# An antibody Fv against a YolD-like protein

The starting design is an antibody Fv that rests both of its chains on a YolD-like protein from Thermoactinomycetaceae. Nothing here is measured: structures and binding effects alike are computational predictions.

Target sequence: MNIHKVSDPVQRTFQNHHTSSMFSLEHTIELIDRIQKAYENNSPILLVYRTPFGHRQFCGFVDRIEPDDRTIHLFNGSIKRKIDLTSMVTLELV

Starting design: VH: EVQLQQSGAELVKAGASVKLSCPASGLYIELDKVHWVKQRPEQGLEWIGRILPLWGTAKFDPKFQGKATITADTSSNTAYLQLSSLTSEDTAVYYCAREVDVDLVYWGQGTTLTVSS VL: DIQMTQSSSSFSVSLGDRVTITCKATEDIDDSIAWYQQKPGSAPRLLISGAMPSQTGVPSRFSGSGSGKDYTLSITSLQTEDVATYYCQQLDSSRFTFGGGTKLEIK

A model of the two together, with the target as the first chain:
């Protein structure tokens, strides 16, 4: 699975927009990289992300990454969640 | 404020093509997912497809493969739906919608397309 | 592709009723569901994301529930403004599909 398909367009947008969104885009690229490492290492994560109804968090594992959709699927036991990569706020390794 | 202001009503002859526009304000669409949804008179919602503008990639419901083309122009901050070989079955309201996370949160007002014989 | 079926196309309802709208998927969608409300002449409006009991900014009388292939939207004290058509939508794949809709009508 090639997560760089997701990050390359984000990096180009970052370079085209030199202003107030730079830190959030750079942060998103860093989080994408850390997601890939957590997936490869089967490491649990604590993810905070935005939804239309406020921020949420999920503690669990990366089930799959869908670069062509810009999403990840997380799980913790039988609980599963699909999250847009650009909605991520913070990520911690547990 | 985010707004999706769709183009006005269209009356088009069967067999022709049409290109509907969804200019956005209050955002840069290159990082969005923009969806198109069809609703025939007195009928339900049908998902047509979506585009990730920076990736330039679109994905479609199989029943719209070959019928619909979705594009985006990041310089004009506008998404487009092109429909080809129009028939009476294409007479509908067409909505554009923008995701927040994975949900369709911002919706345009819809464009009414009428296909005449 | 995942198909979504809303078995009832319409309900006759009275104000104050408890209403339950069901949606069935052809495959397990892992709670990746959304519910939309649409009033005549307007675009749809997102009500519920996931199979959640309630959502911030949405009246508490609306709640979602379910798992696997079977999901419900519940309204626990129907108000006049709740008369609308309700659609489920699966979000599990990169392709979205809507249910056929369930219209609420005042008797």
């Amino acid at each position: 699975m090639n997560i760089h398909k997701v990050s390359d367009p984000v990096q180009r947008t970052f370079q085209n927009h030199h202003t107030s969104s730079m830190f959030s885009l750079e942060h998103t690229i860093e989080l994408i990289d850390r997601i890939q490492k957590a997936y490869e290492n089967n490491s649990p994560i604590l993810l905070v992300y935005r939804t239309p109804f406020g921020h949420r968090q999920f503690c669990g594992f990366v089930d799959r990454i869908e670069p062509d959709d810009r999403t990840i699927h997380l799980f913790n036991g039988s609980i599963k969640r699909k999250i847009d990569l650009t909605s991520m706020v913070t990520l911690e390794l547990v | 404020e985010v707004q999706l202001q769709q183009s006005g009503a269209e009356l088009v002859k069967a067999g022709a093509s049409v290109k509907l526009s969804c200019p956005a304000s209050g955002l840069y669409i290159e990082l969005d997912k923009v969806h198109w949804v069809k609703q025939r008179p007195e009928q339900g919602l049908e998902w047509i497809g979506r585009i990730l503008p920076l990736w330039g990639t679109a994905k479609f419901d199989p029943k719209f493969q070959g019928k619909a083309t979705i594009t985006a122009d990041t310089s004009s901050n506008t998404a487009y739906l092109q429909l080809s070989s129009l028939t009476s079955e294409d007479t509908a309201v067409y909505y554009c919608a923008r995701e927040v996370d994975v949900d369709l949160v911002y919706w345009g007002q819809g464009t009414t397309l009428t296909v005449s014989s | 592709d995942i198909q979504m079926t809303q078995s009832s196309s319409s309900f006759s309802v009275s104000l104050g009723d408890r209403v339950t709208i069901t949606c069935k998927a052809t495959e397990d969608i892992d709670d990746s569901i959304a519910w939309y409300q649409q009033k005549p002449g307007s675009a749809p409006r997102l009500l519920i994301s996931g199979a959640m009991p309630s959502q911030t900014g949405v009246p508490s009388r609306f709640s979602g529930s379910g798992s696997g292939k079977d999901y419900t939207l519940s309204i626990t004290s129907l108000q006049t403004e709740d008369v609308a058509t309700y659609y489920c939508q699966q979000l599990d794949s990169s392709r979205f599909t809507f249910g056929g809709g369930t219209k609420l009508e005042i008797k």

Residues are numbered sequentially along each chain, not by an antibody convention. Heavy-chain CDR-H1 and CDR-H2 cover the target's N-terminal region and its D69 and R70, with heavy-chain K33 and R50 forming salt bridges to D69. CDR-H3 and the light-chain framework cradle the target's P52–F53 loop, while CDR-L1 and CDR-L3 meet the strand carrying its K80 and K82.

Each mutant is built on, and compared with, the best design so far, called the reference.

## The light-chain loops and the basic strand

Where does light-chain D30→H stand relative to the reference in predicted binding?

Result: Ahead of it. This CDR-L1 aspartate packs on the target's K80 and forms a salt bridge with it, and histidine keeps only the packing. Elsewhere, light-chain D92 pairs with target R64, heavy-chain L54 and W55 reach target V10, and heavy-chain D103 leaves target P52. An exposed salt bridge competes with water and may be worth little, so the gain could come from these wider adjustments. The change is carried forward.

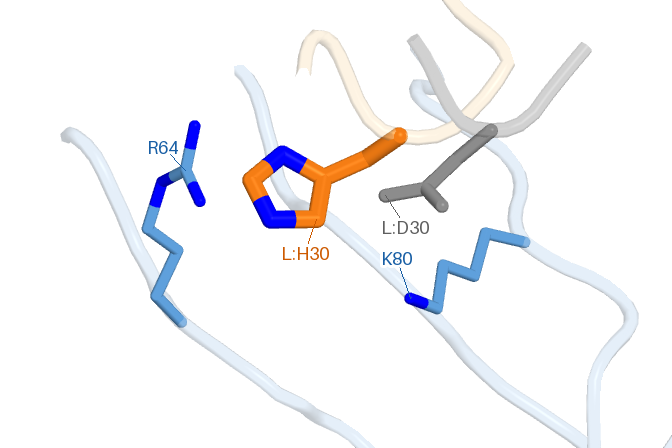
Light-chain D30→H beside target R64 and K80, with the old side chain in gray, the new one in orange and target residues in blue. The close-ups each come from a single predicted structure, whose polar contacts are dashed; the description keeps to bonds found in a majority of the models.

Is light-chain D92→W predicted to give a stronger binder, a weaker binder or no change?

Result: A stronger binder, by prediction. In CDR-L3, the salt bridge to target R64 gives way to a tryptophan that lies across target H73, K80, R81 and K82, with a backbone hydrogen bond to K82. Lysine and arginine have long hydrocarbon stems, and a broad aromatic ring probably gains more by covering them than aspartate does by pairing charges. Although heavy-chain V102 loosens its hold on target K82 and I83, this mutant becomes the reference.

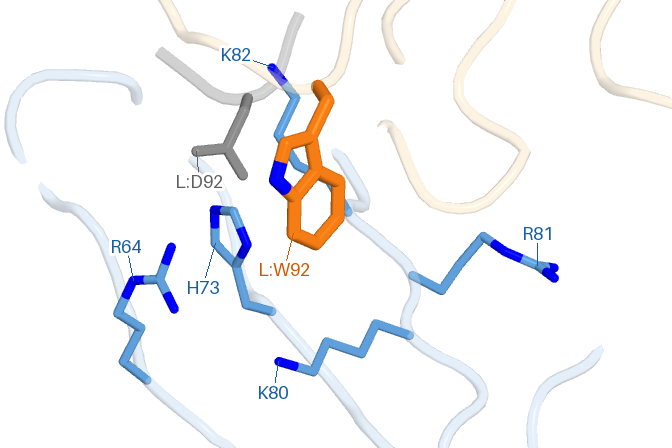
Light-chain D92→W among target R64, H73, K80, R81 and K82.

## The heavy-chain loops and their neighbors

Would heavy-chain Y28→R, K33→G and L52→F, together with light-chain S94→D, be expected to mature affinity?

Result: No, predicted affinity erodes severely. Glycine removes the salt bridges from heavy-chain K33 to target D69 and D84, and the new light-chain aspartate puts a negative charge beside D69. Heavy-chain F52 packs on target D69 and R70 as leucine did, R28 finds no stable partner, and the pose shifts. Upset charge pairing around D69 is a plausible cause, though no single change can be blamed.

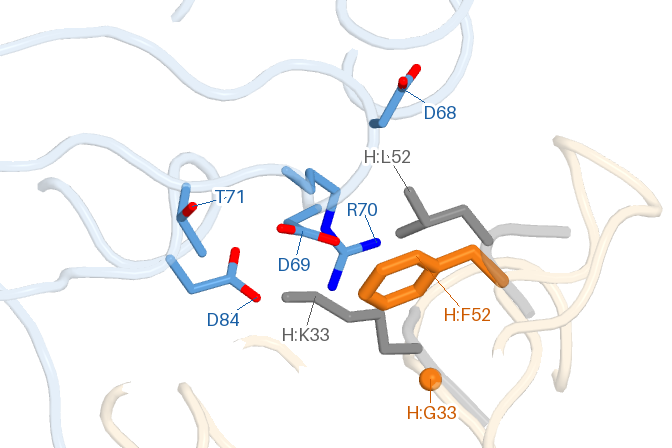
Heavy-chain L52→F and K33→G near target D69, R70 and D84.

Would you expect heavy-chain L54→I to help the binder engage the target?

Result: No, modelled engagement seems unaffected. By now this CDR-H2 leucine has no lasting contact with the target, and isoleucine makes none either, so the branching presumably matters little. The reference stays.

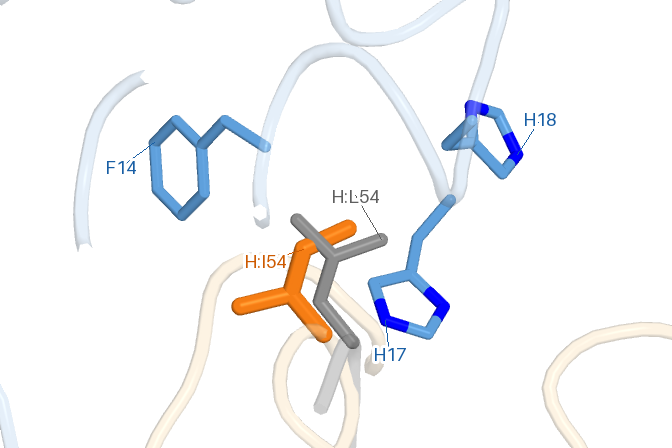
Heavy-chain L54→I with target F14, H17 and H18, the old binder overlaid on the new pose.

Which way does predicted binding move with heavy-chain D32→E and V100→Y plus light-chain S49→V and W92→E?

Result: Steeply downward. Heavy-chain Y100 extends its packing from target P52 to R50 and T51, and light-chain V49 stays on target F53. However, heavy-chain E32 loses the backbone hydrogen bond to target R70, and light-chain E92 only grazes the surface that tryptophan covered. Given the earlier gain from that ring, its removal is the leading suspect, but it is not isolated here.

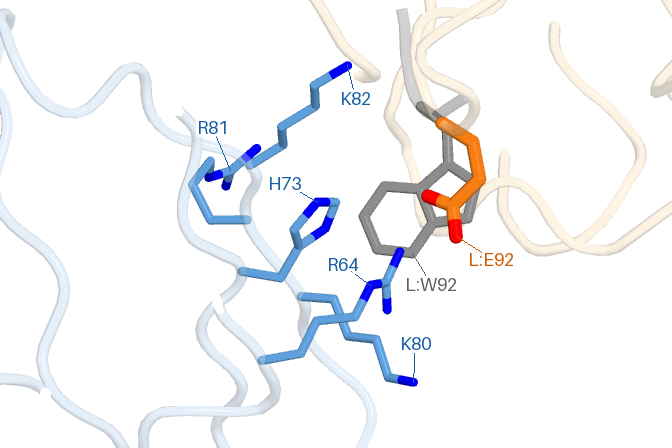
Light-chain W92→E facing target R64, H73, K80, R81 and K82.

Is heavy-chain E30→S expected to increase affinity?

Result: No, a large decrease is expected. This CDR-H1 glutamate packs on target H17, whereas serine makes no stable contact. The pose shifts, heavy-chain K33 loses its salt bridge to target D69, and heavy-chain V100 leaves target P52. A side chain long enough to reach H17 may help seat the whole heavy chain.

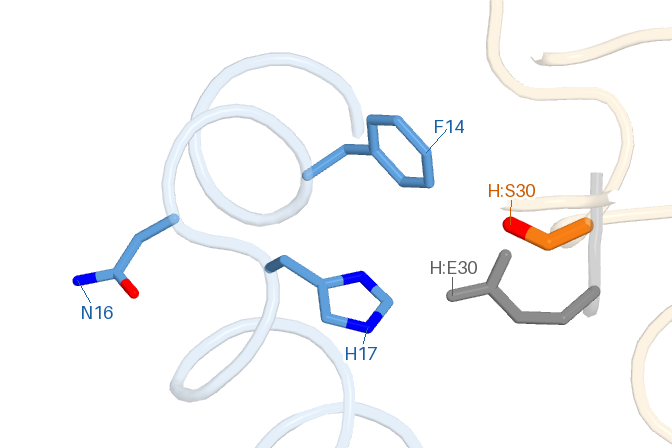
Heavy-chain E30→S near target F14, N16 and H17.

## Around the target's F53 and D69

Where does light-chain P53→Y stand against the reference in modelled binding?

Result: About level with it. The CDR-L2 proline has no regular partner, while tyrosine packs on target F53 and R56 and hydrogen bonds to R56. But the pose moves, and heavy-chain D101 loses its hydrogen bond to the backbone of target D84. Gains and losses may cancel, and the change is not kept.

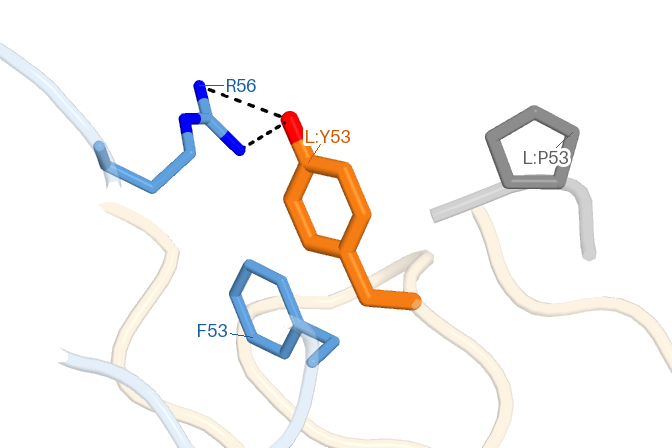
Light-chain P53→Y beside target F53 and R56, the old binder overlaid on the new pose.

Which bin does the prediction put light-chain S94→Q in: stronger, weaker or no change?

Result: No appreciable predicted change. Glutamine keeps this CDR-L3 position against target D69 and adds hydrogen bonds to target E66 and D68. Those acids can bond just as well to water, which may be why the reference is not displaced.

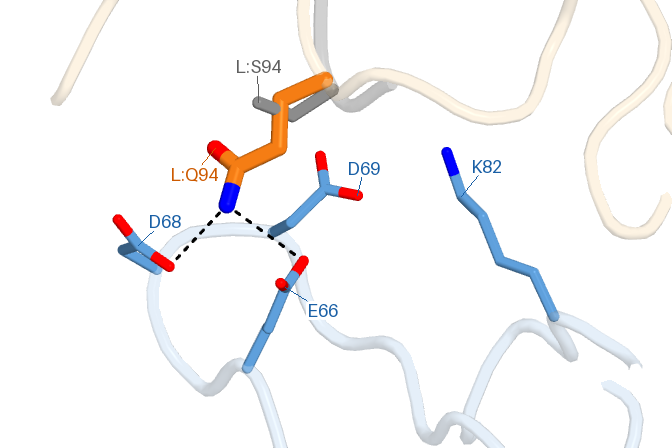
Light-chain S94→Q near target E66, D68, D69 and K82.

Would heavy-chain D32→E, K33→H and R50→Y, with light-chain S94→R, count as affinity-maturing in the model?

Result: No, predicted affinity falls sharply. The mutant cannot be placed on the target with confidence, so its contacts are unknown. It gives up both heavy-chain K33 and R50, the partners of target D69. That loss may be decisive, and the new light-chain arginine does not rescue the combination.

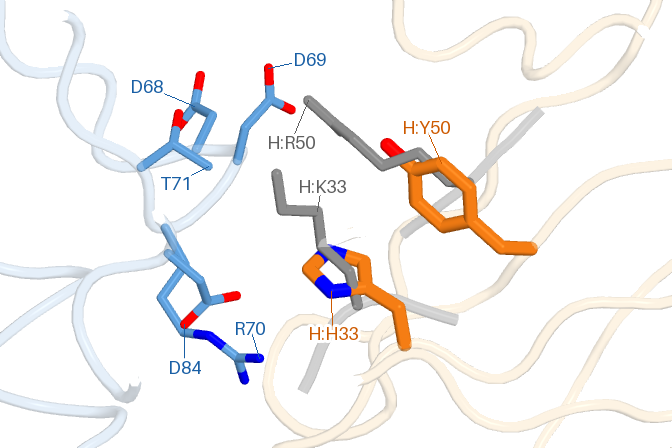
Heavy-chain K33→H and R50→Y with target D68, D69, R70 and D84.

## Along CDR-H1

Should heavy-chain D32→Y help the binder engage the target, according to the prediction?

Result: No, it is predicted to hinder engagement. The backbone hydrogen bond to target R70 disappears, tyrosine merely brushes that residue, and light-chain W92 slips off target R81. The same bond also vanishes with heavy-chain L54→I at no evident cost, so it hardly explains the drop. The ring may simply be too bulky here.

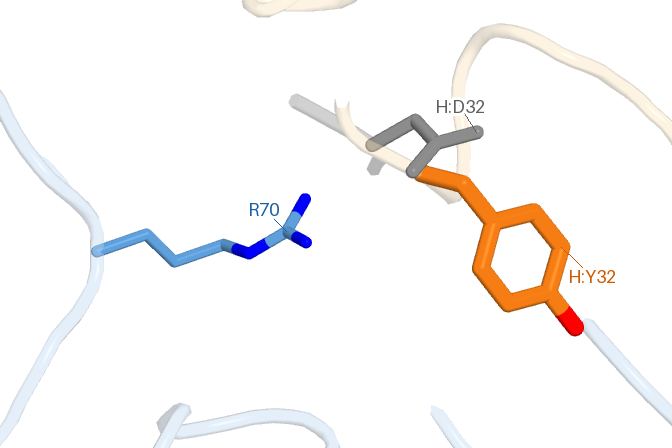
Heavy-chain D32→Y next to target R70.

In which direction does heavy-chain L31→D move computed binding?

Result: Downward. Aspartate keeps the backbone hydrogen bond to target R70 but trades leucine's packing on target L25 for a hydrogen bond to target S21. Heavy-chain K33 also loses its salt bridge to target D69. A charge is probably a poor substitute for nonpolar packing at this spot.

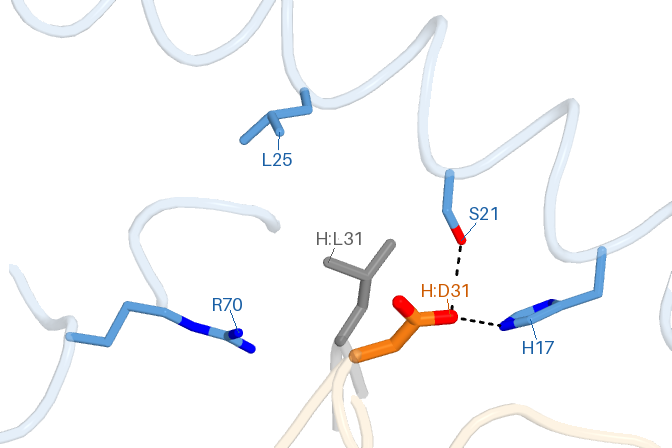
Heavy-chain L31→D among target H17, S21, L25 and R70.

Is an increase in affinity expected from heavy-chain L31→I?

Result: No, little change is expected. Isoleucine packs on target F23 instead of L25 and preserves the backbone bond to target R70. Set beside the aspartate mutant, this suggests that hydrophobic character matters more than exact shape. Leucine stays.

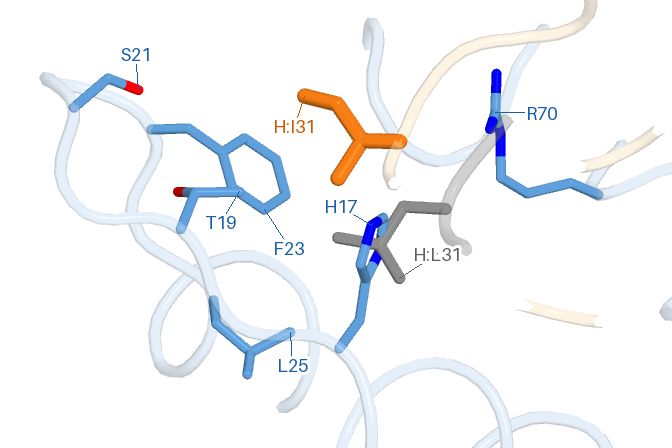
Heavy-chain L31→I among target F23, L25 and R70.

How does heavy-chain Y28→D compare with the reference in predicted binding?

Result: Roughly level. Tyrosine only skims target S21, and aspartate forms a hydrogen bond with it. A polar contact at so loosely engaged a position apparently adds little, and the reference is unchanged.

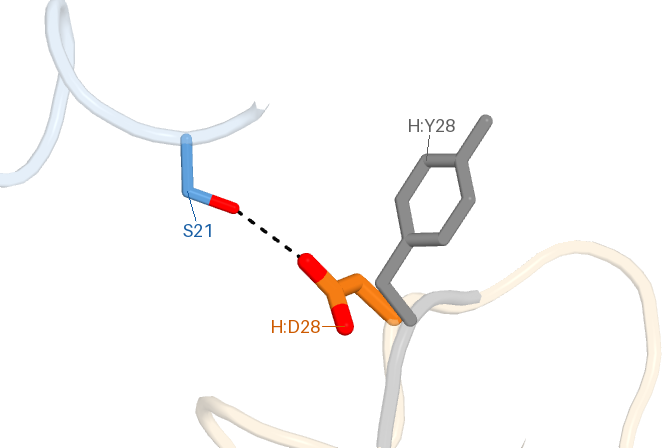
Heavy-chain Y28→D beside target S21, the old binder overlaid on the new pose.

## CDR-H3 and the loops beside it

Would the model sort heavy-chain D103→T as stronger, weaker or unchanged?

Result: Essentially unchanged in predicted strength. Aspartate packs on target P52, which threonine scarcely reaches. Heavy-chain V100 also leaves P52, while heavy-chain D101 settles on target R50 and T51. CDR-H3 seems able to redistribute its contacts at little cost, and the change is set aside.

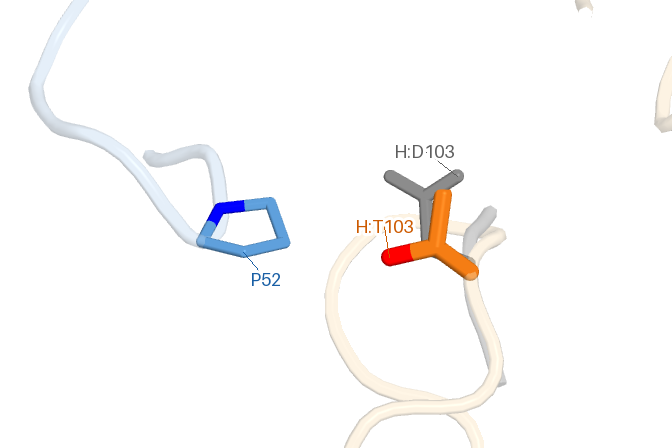
Heavy-chain D103→T next to target P52.

Are heavy-chain Y28→R, L31→F, D101→A and V102→F together predicted to mature affinity?

Result: No, predicted affinity stays about flat. Heavy-chain F31 packs on target M22 and L25, and F102 fills in against target T71, K82, I83 and D84, where valine made only glancing contact. In exchange, heavy-chain A101 gives up the hydrogen bonds to target D84 and S87, R28 just brushes target M22, and the pose shifts. Better packing may be offsetting lost polar contacts. None of these changes is kept.

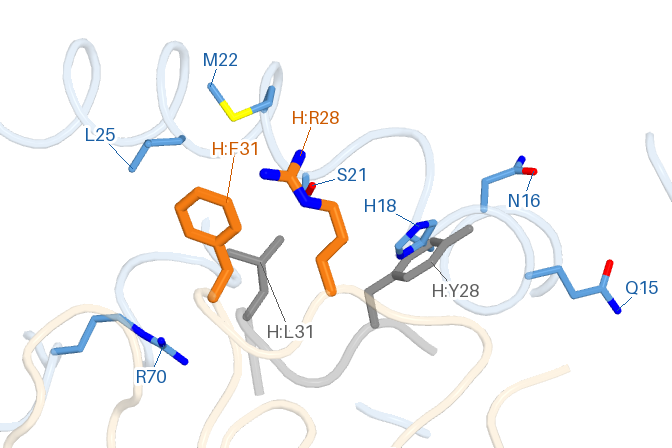
Heavy-chain L31→F and Y28→R near target S21, M22, L25 and R70.

Would you expect heavy-chain E30→Y, V100→K and V102→L, with light-chain L91→S, to help engagement?

Result: Yes, they are predicted to help. Heavy-chain Y30 retains target H17 and adds T13, while heavy-chain L102 packs on target K82, I83 and D84. Heavy-chain K100 has only slight contact with target P52, but neighboring D101 gains a salt bridge to target R50. Light-chain S91 keeps the backbone hydrogen bond to target K82. Fuller packing is a reasonable explanation, although the credit belongs to the set, which is carried forward whole.

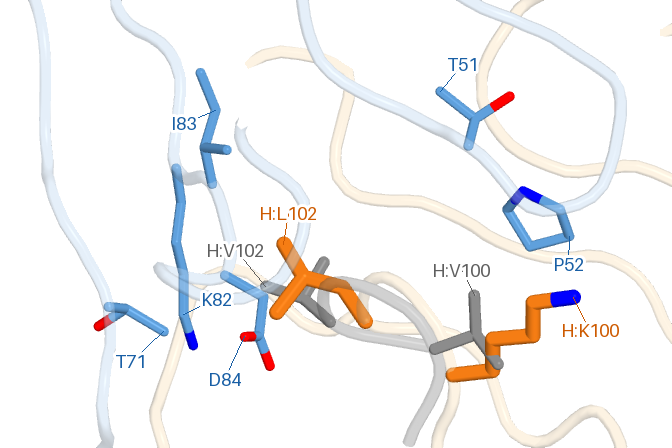
Heavy-chain V102→L and V100→K with target P52, K82, I83 and D84.

Which way does predicted binding move with heavy-chain D32→E alone?

Result: Nowhere; it stays about flat. In this reference the CDR-H1 aspartate only grazes target R70, as does glutamate, and heavy-chain L52 merely swaps target D69 for R70. Either acid seems acceptable, so aspartate remains.

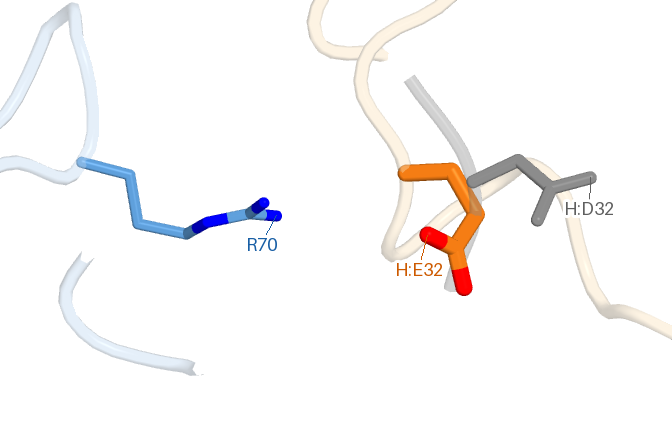
Heavy-chain D32→E next to target R70.

## The interface as a whole

The best design combines light-chain D30→H, L91→S and D92→W with heavy-chain E30→Y, V100→K and V102→L. It is predicted to bind far better than the starting design, and its interface is modelled with confidence.

Final design: VH: EVQLQQSGAELVKAGASVKLSCPASGLYIYLDKVHWVKQRPEQGLEWIGRILPLWGTAKFDPKFQGKATITADTSSNTAYLQLSSLTSEDTAVYYCAREKDLDLVYWGQGTTLTVSS VL: DIQMTQSSSSFSVSLGDRVTITCKATEDIHDSIAWYQQKPGSAPRLLISGAMPSQTGVPSRFSGSGSGKDYTLSITSLQTEDVATYYCQQSWSSRFTFGGGTKLEIK

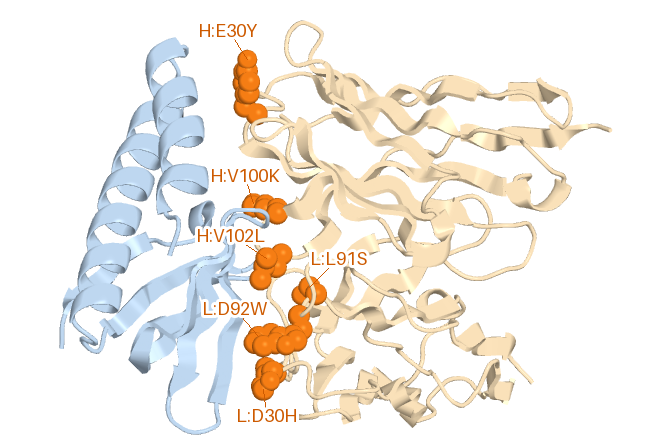
The final complex, with the target in pale blue, the binder in pale orange and side chains that differ from the start as orange spheres.

What does this target want from a binder? Along its basic K80–K82 strand, the predictions favor a broad aromatic side chain at light-chain 92 and histidine at light-chain 30 over acids, with CDR-L3 holding K82 through backbone hydrogen bonds. At the target's D69 they favor keeping the positive charges of heavy-chain K33 and R50, although these are only ever replaced alongside other changes.

They also favor a side chain at heavy-chain 30 long enough to reach target H17, and a hydrophobic one at heavy-chain 31. Leucine at heavy-chain 102, against target K82–D84, is part of the best combination, and CDR-H3 and the light-chain framework keep target P52 and F53 covered.

The predictions argue against serine at heavy-chain 30, aspartate at heavy-chain 31, tyrosine at heavy-chain 32, and combinations that strip away the partners of target D69 or the light-chain tryptophan. Extra hydrogen bonds from heavy-chain 28 or light-chain 53 and 94 bring no clear predicted gain.